How does a small binding domain hold on to a surface made largely of acidic helices? The target is an ankyrin repeat protein from the fungal group sordariomyceta, and the binder is a nanobody, which reaches out with its variable loops, the CDRs. The site studied here is crowded with glutamates and aspartates, but tyrosines, an isoleucine, a leucine and a lone lysine sit among them. A binder must therefore answer negative charge and also fill the greasier spots between the charges.

Every structure and every verdict on binding below comes from computed models; nothing was measured in a laboratory.

Target sequence: MADLRNGPEQDQEHEGAKPSELIIEACRRNNTELLNSVIEECSSPEAAAKLLNEARSVLGNYAYHEAAANGHYEIIDLLLDQEGFECDPINKREGDTPLHSAVRWVNEQGSENQEYGISLIDMMLEAGSDPKIRNKAKLKAADLVNPRNTELRDLIQKAEYVLQNQGDFIDAEEEEDEGPTGSNSDSDFDEEPTNGKKR

Starting nanobody, the first parent sequence: QVQLQESGGGLVQAGGSLRLSCAASGTTLSSNANGWYRQAPGKERELVAGIRIGGTTNYADSVKSRFTISRDNAKNTVYLQMNSLKPEDTAVYYCAAFDPRNGGTYYWGQGTQVTVSS

Computed backbone of the complex, before any changes:
């Protein structure tokens, strides 16, 4: 039986376990040690990113979806640290990005996990997750947010607004922004949902 | 090990201004979500202003446009500039930091009293 590439070195965990199965397991369990061991066996950072981007569960979730669906900050941080890692793969069942999966996870948490959930989503957005992608139900990640969680919805919608008004980060005045005028993006609505009758 | 130290509270007349500071040791504030909370007598502690790891800010409705949170990463310090103070802003103000790693941990300062006299 051929395990492509490096064969027996993977036997220390399971005979026959494929690197993609180990990656999915690490992402489900927040096992950073296991994930690092798989990455370290790759011949280059590019090979590692390719393997991480291609790994899928039998249900069609990518590694990032598995980490996000379980709310695993440390694994996501490690994944995003890999140059070339893709932020917006689409899973098979829902058509979700990992950002959608993370929002679903936050919706299931109690208030004691509010700051953790916000920090998780903030990290994903800062790393380049596109909050405007719609799943099969035609919903953006912000559309999934529990209505009472106005802080999370505002965070995601502000990221949507920044992308829309700055055309792929062309010359943003940073978020400290209110300073000079620039454009209408300086008056973005990060406060209450005033539904922004912009102009 | 992690220590947050507030300063800048005190007594001020209505309409006045105060600037609260929170210096941290034992952690890097830029790796945490940071916030100012307040607790008035007989009330529950409430979030006043927050600044996320990525720098995005949020405010309670009661303080919008009057209060500004900021962070100086070089000094490992977070600030709350409070303008146009009202008697109902009277409370103990607490600095907080939230580290999302290892399941999430809050760190709290000891609090500083702000009293706004009419």
């Amino acid at each position: 039986m051929a395990d492509l590439r490096n064969g027996p070195e993977q036997d220390q965990e399971h005979e026959g376990a494929k690197p993609s199965e180990l990656i999915i397991e690490a992402c489900r369990r927040n096992n950073t040690e296991l994930l690092n061991s798989v990455i370290e066996e790759c011949s280059s950072p590019e090979a590692a990113a390719k393997l991480l981007n291609e790994a899928r569960s039998v249900l069609g979730n990518y590694a990032y979806h598995e980490a996000a669906a379980n709310g695993h900050y440390e694994i996501i941080d490690l994944l995003l640290d890999q140059e070339g890692f893709e932020c917006d793969p689409i899973n098979k069942r829902e058509g979700d990005t990992p950002l959608h999966s993370a929002v679903r996870w936050v919706n299931e948490q109690g208030s004691e996990n509010q700051e953790y959930g916000i920090s998780l989503i903030d990290m994903m957005l800062e790393a380049g997750s596109d909050p405007k992608i719609r799943n099969k139900a035609k919903l953006k990640a912000a559309d999934l947010v529990n209505p009472r969680n106005t802080e999370l919805r505002d965070l995601i919608q502000k990221a949507e607004y920044v992308l829309q008004n700055q055309g792929d980060f062309i010359d943003a005045e940073e978020e400290e922004d209110e300073g000079p005028t620039g454009s209408n993006s300086d008056s973005d609505f990060d406060e209450e949902p005033t539904n922004g009758k912009k102009r | 090990q992690v220590q947050l130290q507030e300063s800048g509270g005190g007594l001020v007349q209505a309409g006045g201004s105060l600037r609260l500071s929170c210096a941290a040791s034992g952690t890097t504030l830029s790796s945490n979500a940071n916030g100012w909370y307040r607790q008035a007598p007989g009330k529950e502690r409430e979030l006043v202003a927050g600044i996320r790891i990525g720098g995005t800010t949020n405010y309670a409705d009661s303080v919008k446009s009057r209060f500004t949170i900021s962070r100086d990463n070089a000094k490992n310090t977070v600030y709350l500039q409070m303008n146009s103070l009202k008697p109902e802003d009277t409370a103990v103000y607490y600095c907080a930091a939230f580290d999302p790693r290892n399941g999430g941990t809050y760190y709290w300062g000891q609090g500083t009293q702000v009293t706004v006299s009419s």

Residues are numbered sequentially along each chain, not by an antibody scheme. Each design is compared with the parent sequence of the moment, and an edit is carried forward only if its design comes out ahead. Try to guess each outcome before reading on.

In the starting nanobody, CDR3 residue Tyr106 packs against the target's Glu115. What happens with the edit Tyr106 to Phe, which keeps the ring but removes its hydroxyl?

Result: The design scores far below the parent sequence, which stays in place. The model gives no trustworthy placement for Phe106, so no new contacts can be read. Perhaps the lost polarity matters beside a charged glutamate.

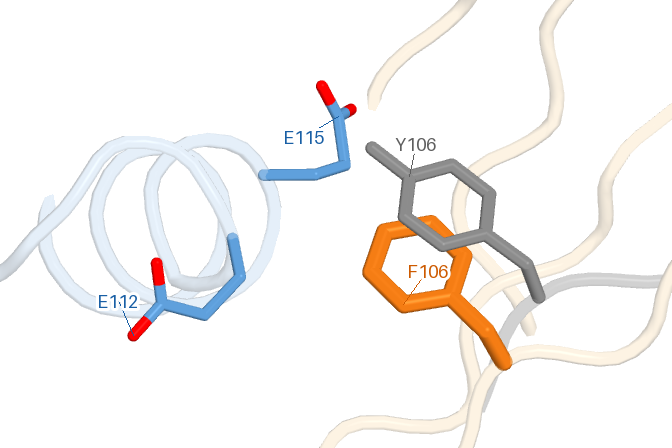
Close-up of the edit Tyr106 to Phe, with the old side chain in gray, the new one in orange and the target's Glu112 and Glu115 in blue. Throughout, dashed lines are the polar contacts of just the one model drawn; only those that persist from model to model count as bonds in the text.

Pro100, also in CDR3, rests against the target's Tyr73 and Ser119. Would the edit Pro100 to Ile, a bulkier and equally nonpolar residue, serve as well?

Result: It comes out far behind in the prediction, and the parent sequence is kept. Ile100 has no reliable position in the model. Proline restricts the backbone in a way isoleucine cannot, so the loop's shape may be what suffers.

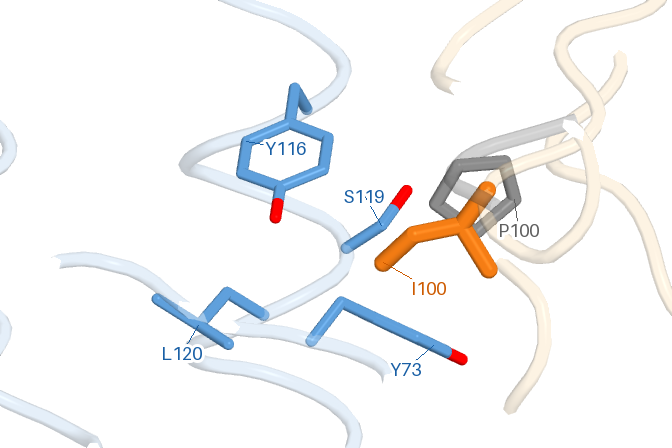
Pro100 to Ile, laid onto the earlier design's pose, near the target's Tyr73, Tyr116, Ser119 and Leu120.

In CDR2, Arg52 packs on the target's Ile118 and forms a salt bridge with its Glu151. What does the edit Arg52 to Ser do?

Result: Far below the parent sequence, which therefore remains. The binding pose is too uncertain to assign contacts to Ser52. A likely reason is size: serine is too small to replace the arginine's packing, and it carries no charge.

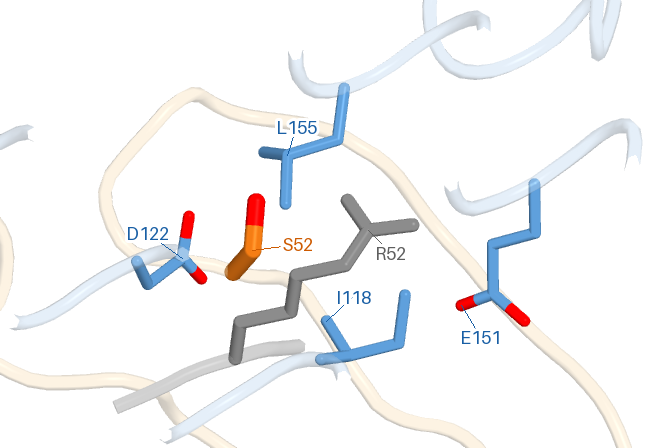
Arg52 to Ser, with the target's Ile118, Asp122, Glu151 and Leu155.

Two edits now come together: Asn58 to His in CDR2 and Pro100 to Tyr in CDR3. Asn58 only grazes the target's Glu151, while Pro100 has the contacts with Tyr73 and Ser119 already described. Does the pair help?

Result: This design scores far below the parent sequence, and neither edit is kept. Neither new side chain is placed with confidence. The loss of proline's rigidity could contribute again, but the pair cannot show which edit does the harm.

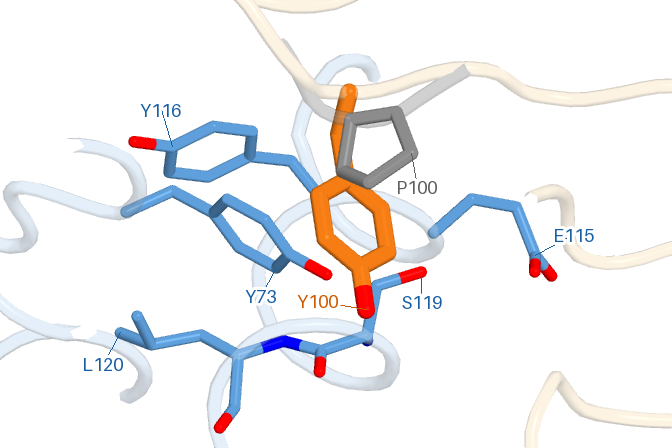
Pro100 to Tyr, laid onto the earlier design's pose, with the target's Tyr73, Glu115, Tyr116, Ser119 and Leu120.

Ala33 in CDR1 lies at the edge of contact with the target's Glu115 and Ser119. Can the edit Ala33 to Lys exploit the nearby negative charge?

Result: The design comes out behind in the prediction, plainly though not by the widest margin, and Ala33 stays. No dependable contacts emerge for Lys33. Its charge looks suitable on paper, so the much greater bulk may be the problem.

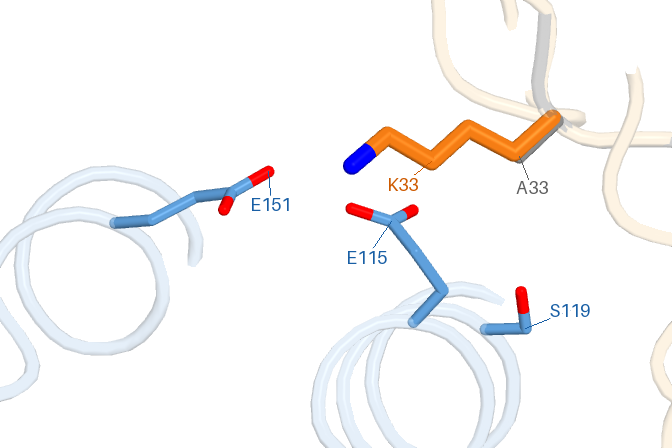
Ala33 to Lys, laid onto the earlier design's pose, beside the target's Glu115, Ser119 and Glu151.

Back to Tyr106 and its packing on the target's Glu115. Does the edit Tyr106 to His, a smaller ring with polar character, fit there?

Result: It scores far below the parent sequence, which is unchanged. The model cannot settle where His106 goes. Histidine is both polar and aromatic, so the shortfall may lie in its smaller size.

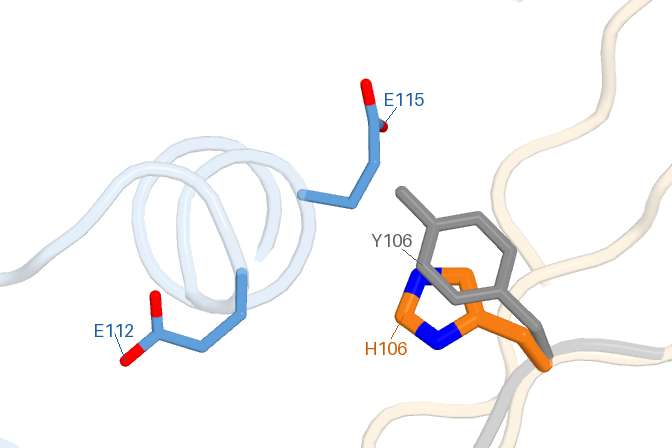
Tyr106 to His, laid onto the earlier design's pose, with the target's Glu112 and Glu115.

Arg101 in CDR3 packs on the target's Tyr73, with acidic residues close by. What if the edit is Arg101 to Tyr, trading a positive charge for an aromatic ring?

Result: Far behind in the prediction, so Arg101 remains in the parent sequence. Tyr101 is left without a credible set of contacts. Removing a positive charge from a binder that faces so many acids is a plausible cost.

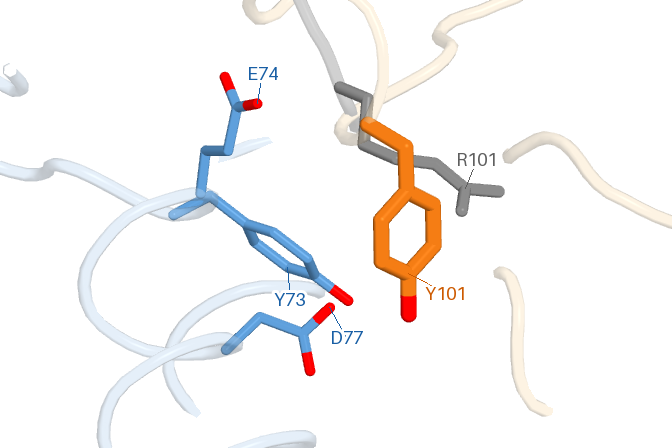
Arg101 to Tyr, with the target's Tyr73, Glu74 and Asp77.

Tyr106 still packs on the target's Glu115. Could the edit Tyr106 to Met, a flexible side chain without a ring, take over that role?

Result: The parent sequence holds, because this design scores far below it. Met106 finds no well-defined seat in the model. Methionine lacks the aromatic ring, which may be part of what this position needs.

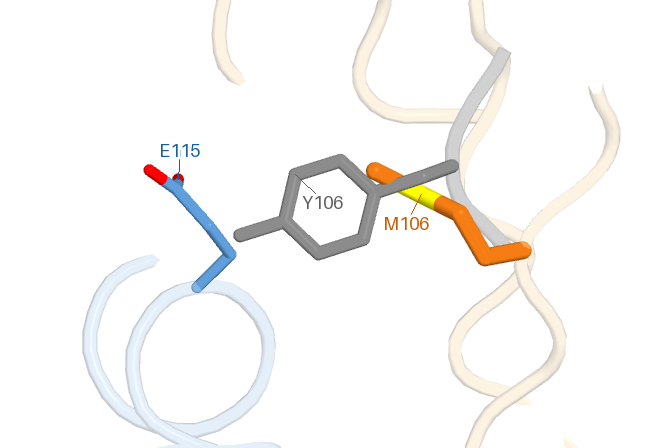
Tyr106 to Met, with the target's Glu115.

Gly54, in CDR2, just brushes the target's Asp122 and Glu126. What does the edit Gly54 to Asp bring?

Result: It comes out far behind, and the glycine is retained. The prediction does not commit to a pose for Asp54. Placing a negative charge next to two others probably causes repulsion.

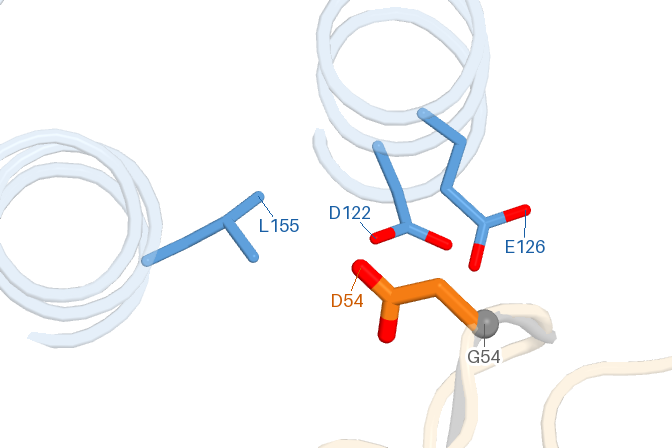
Gly54 to Asp, laid onto the earlier design's pose, near the target's Asp122, Glu126 and Leu155.

Phe98 in CDR3 packs against the target's Glu115 and Tyr116. Is nonpolar character enough, as the edit Phe98 to Leu would test?

Result: The design scores far below the parent sequence, which keeps Phe98. Where Leu98 sits is unclear from the model. Leucine is greasy but has no flat aromatic ring, and that may be the missing feature.

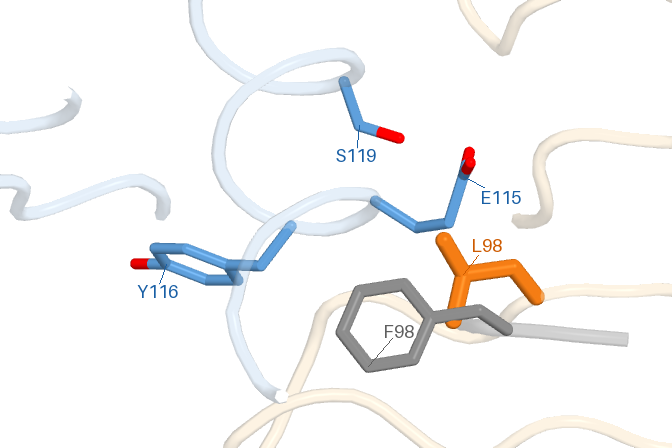
Phe98 to Leu, with the target's Glu115, Tyr116 and Ser119.

Two edits are combined here: Asn58 to Arg and Arg101 to Tyr. Asn58 has only a marginal contact with the target's Glu151, and Arg101 packs on Tyr73. Does the combination work?

Result: This design scores above the parent sequence and replaces it. In the model, Arg58 forms salt bridges with the target's Glu115 and Glu151, while Tyr101 packs on Tyr73 and Glu74 and hydrogen-bonds to Asp77. The pose shifts, and Arg52 loses its packing on Ile118. Since Arg101 to Tyr alone fared badly, the new positive charge at 58 may be what lets the tyrosine succeed; Asn58 to Arg alone is untested.

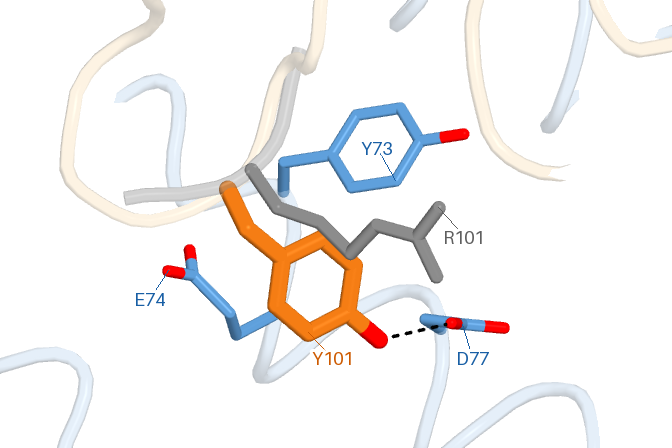
Arg101 to Tyr in the paired design, with the target's Tyr73, Glu74 and Asp77.

With Arg58 and Tyr101 now in the parent sequence, Pro100 touches the target's Tyr73, Tyr116 and Ser119. What follows from the edit Pro100 to Gly?

Result: It comes out far behind in the prediction, and Pro100 stays. Gly100 cannot be given firm contacts. Glycine is the most flexible residue and has no side chain to pack, so the loop probably loses both order and contact.

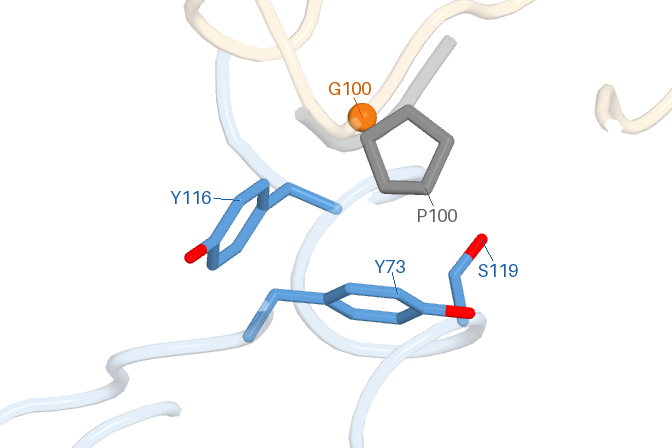
Pro100 to Gly, laid onto the earlier design's pose, with the target's Tyr73, Tyr116 and Ser119.

Phe98 continues to pack on the target's Glu115 and Tyr116. Will the edit Phe98 to His, still aromatic but more polar, be tolerated?

Result: No: the design scores far below the parent sequence, which is retained. His98 ends up with no convincing placement. A smaller, more polar ring seems a poor substitute for phenylalanine here.

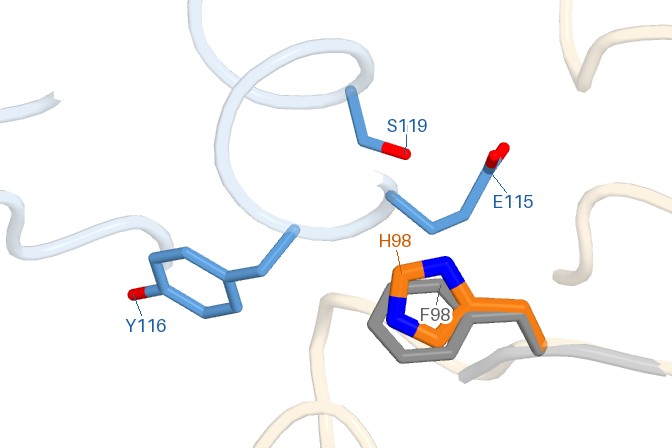
Phe98 to His, laid onto the earlier design's pose, with the target's Glu115, Tyr116 and Ser119.

In the current, shifted pose, Arg52 packs on the target's Asp122 and Leu155. What does the edit Arg52 to Leu change, giving up charge for a compact nonpolar side chain?

Result: It comes out ahead in the prediction, and Leu52 joins the parent sequence. The pose moves again, and Leu52 packs on Ile118 as well as Asp122 and Leu155. A nonpolar side chain probably suits the isoleucine and leucine.

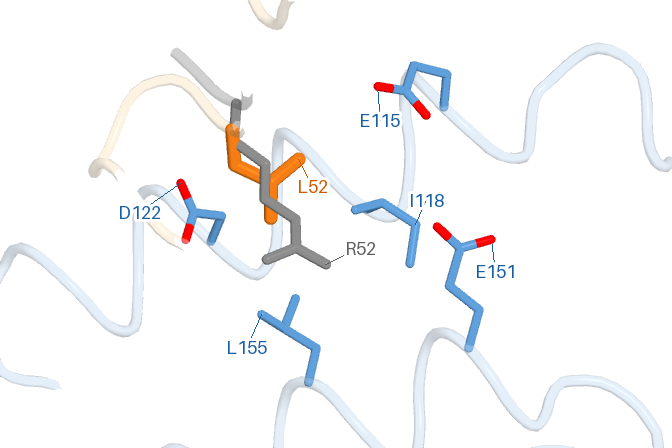
Arg52 to Leu, with the target's Glu115, Ile118, Asp122, Glu151 and Leu155.

Two more edits arrive together: Thr57 to Asp in CDR2 and Gly104 to Ser in CDR3. Thr57 lightly touches the target's Lys158, and Gly104 its Tyr116. Do they improve matters?

Result: Far below the parent sequence, so both are dropped. Neither Asp57 nor Ser104 is confidently positioned. An aspartate near a lysine ought to be favorable, so the contacts do not explain this result, and the blame cannot be divided between the edits.

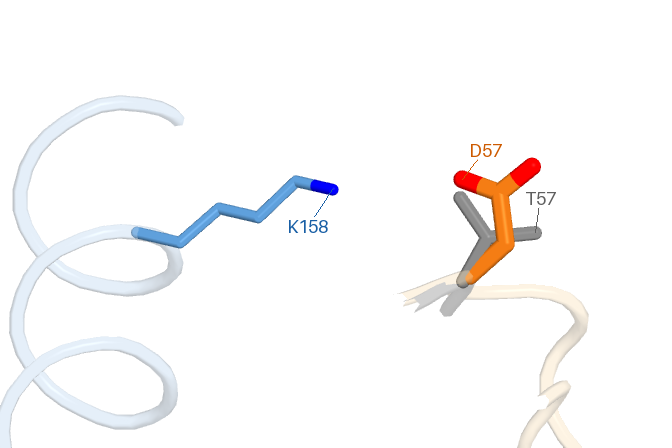
Thr57 to Asp, laid onto the earlier design's pose, with the target's Lys158.

Tyr106 still packs on the target's Glu115 in the parent sequence, which now carries Leu52, Arg58 and Tyr101. What does the edit Tyr106 to Trp do?

Result: The design scores above the parent sequence and takes its place. Trp106 keeps the packing on Glu115, while the pose shifts and Arg58 gives up its packing on Glu151. Tryptophan offers a large ring system with some polar character, a mix that phenylalanine, histidine and methionine each lack in part, though those were tried in an earlier parent.

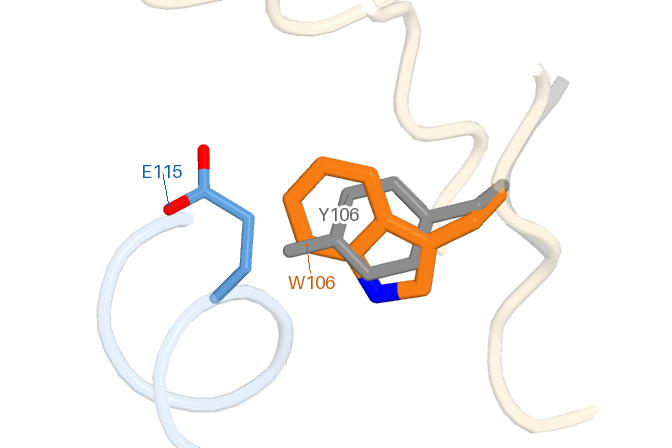
Tyr106 to Trp, with the target's Glu115.

That design is the overall best. It combines Arg52 to Leu, Asn58 to Arg, Arg101 to Tyr and Tyr106 to Trp, and it scores far above the starting nanobody, with a confidently predicted interface.

Final sequence: QVQLQESGGGLVQAGGSLRLSCAASGTTLSSNANGWYRQAPGKERELVAGILIGGTTRYADSVKSRFTISRDNAKNTVYLQMNSLKPEDTAVYYCAAFDPYNGGTWYWGQGTQVTVSS

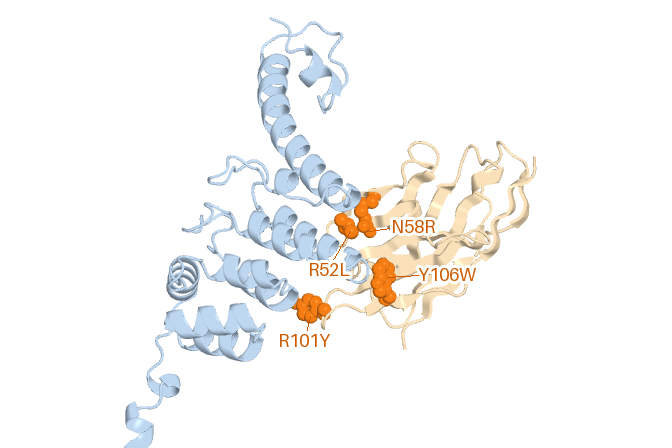
The whole final complex, with the target in pale blue, the binder in pale orange and the side chains that differ from the start shown as orange spheres.

What, then, does this target want? The predictions favor a binder whose CDR3 presents aromatic side chains. Position 98 keeps phenylalanine, since neither leucine nor histidine replaces it, and position 106 favors a large ring with some polarity. Position 101 accepts tyrosine, which reaches the target's Tyr73, Glu74 and Asp77, but only in a design that also has Arg58. Pro100 is best left alone: isoleucine and glycine both fail there, as does tyrosine, though that was tested beside a second edit.

In CDR2, position 58 appears to suit an arginine facing the target's Glu115, although its own contribution was never isolated. Position 52 favors a nonpolar side chain against Ile118 and Leu155 once the pose has shifted; serine, tried earlier, is a poor choice. Gly54 and Thr57 make modelled backbone hydrogen bonds to the target's Asp122 and Lys158, so they deserve caution. Avoid adding negative charge near the acidic helices, and avoid bulk at position 33, where lysine does worse.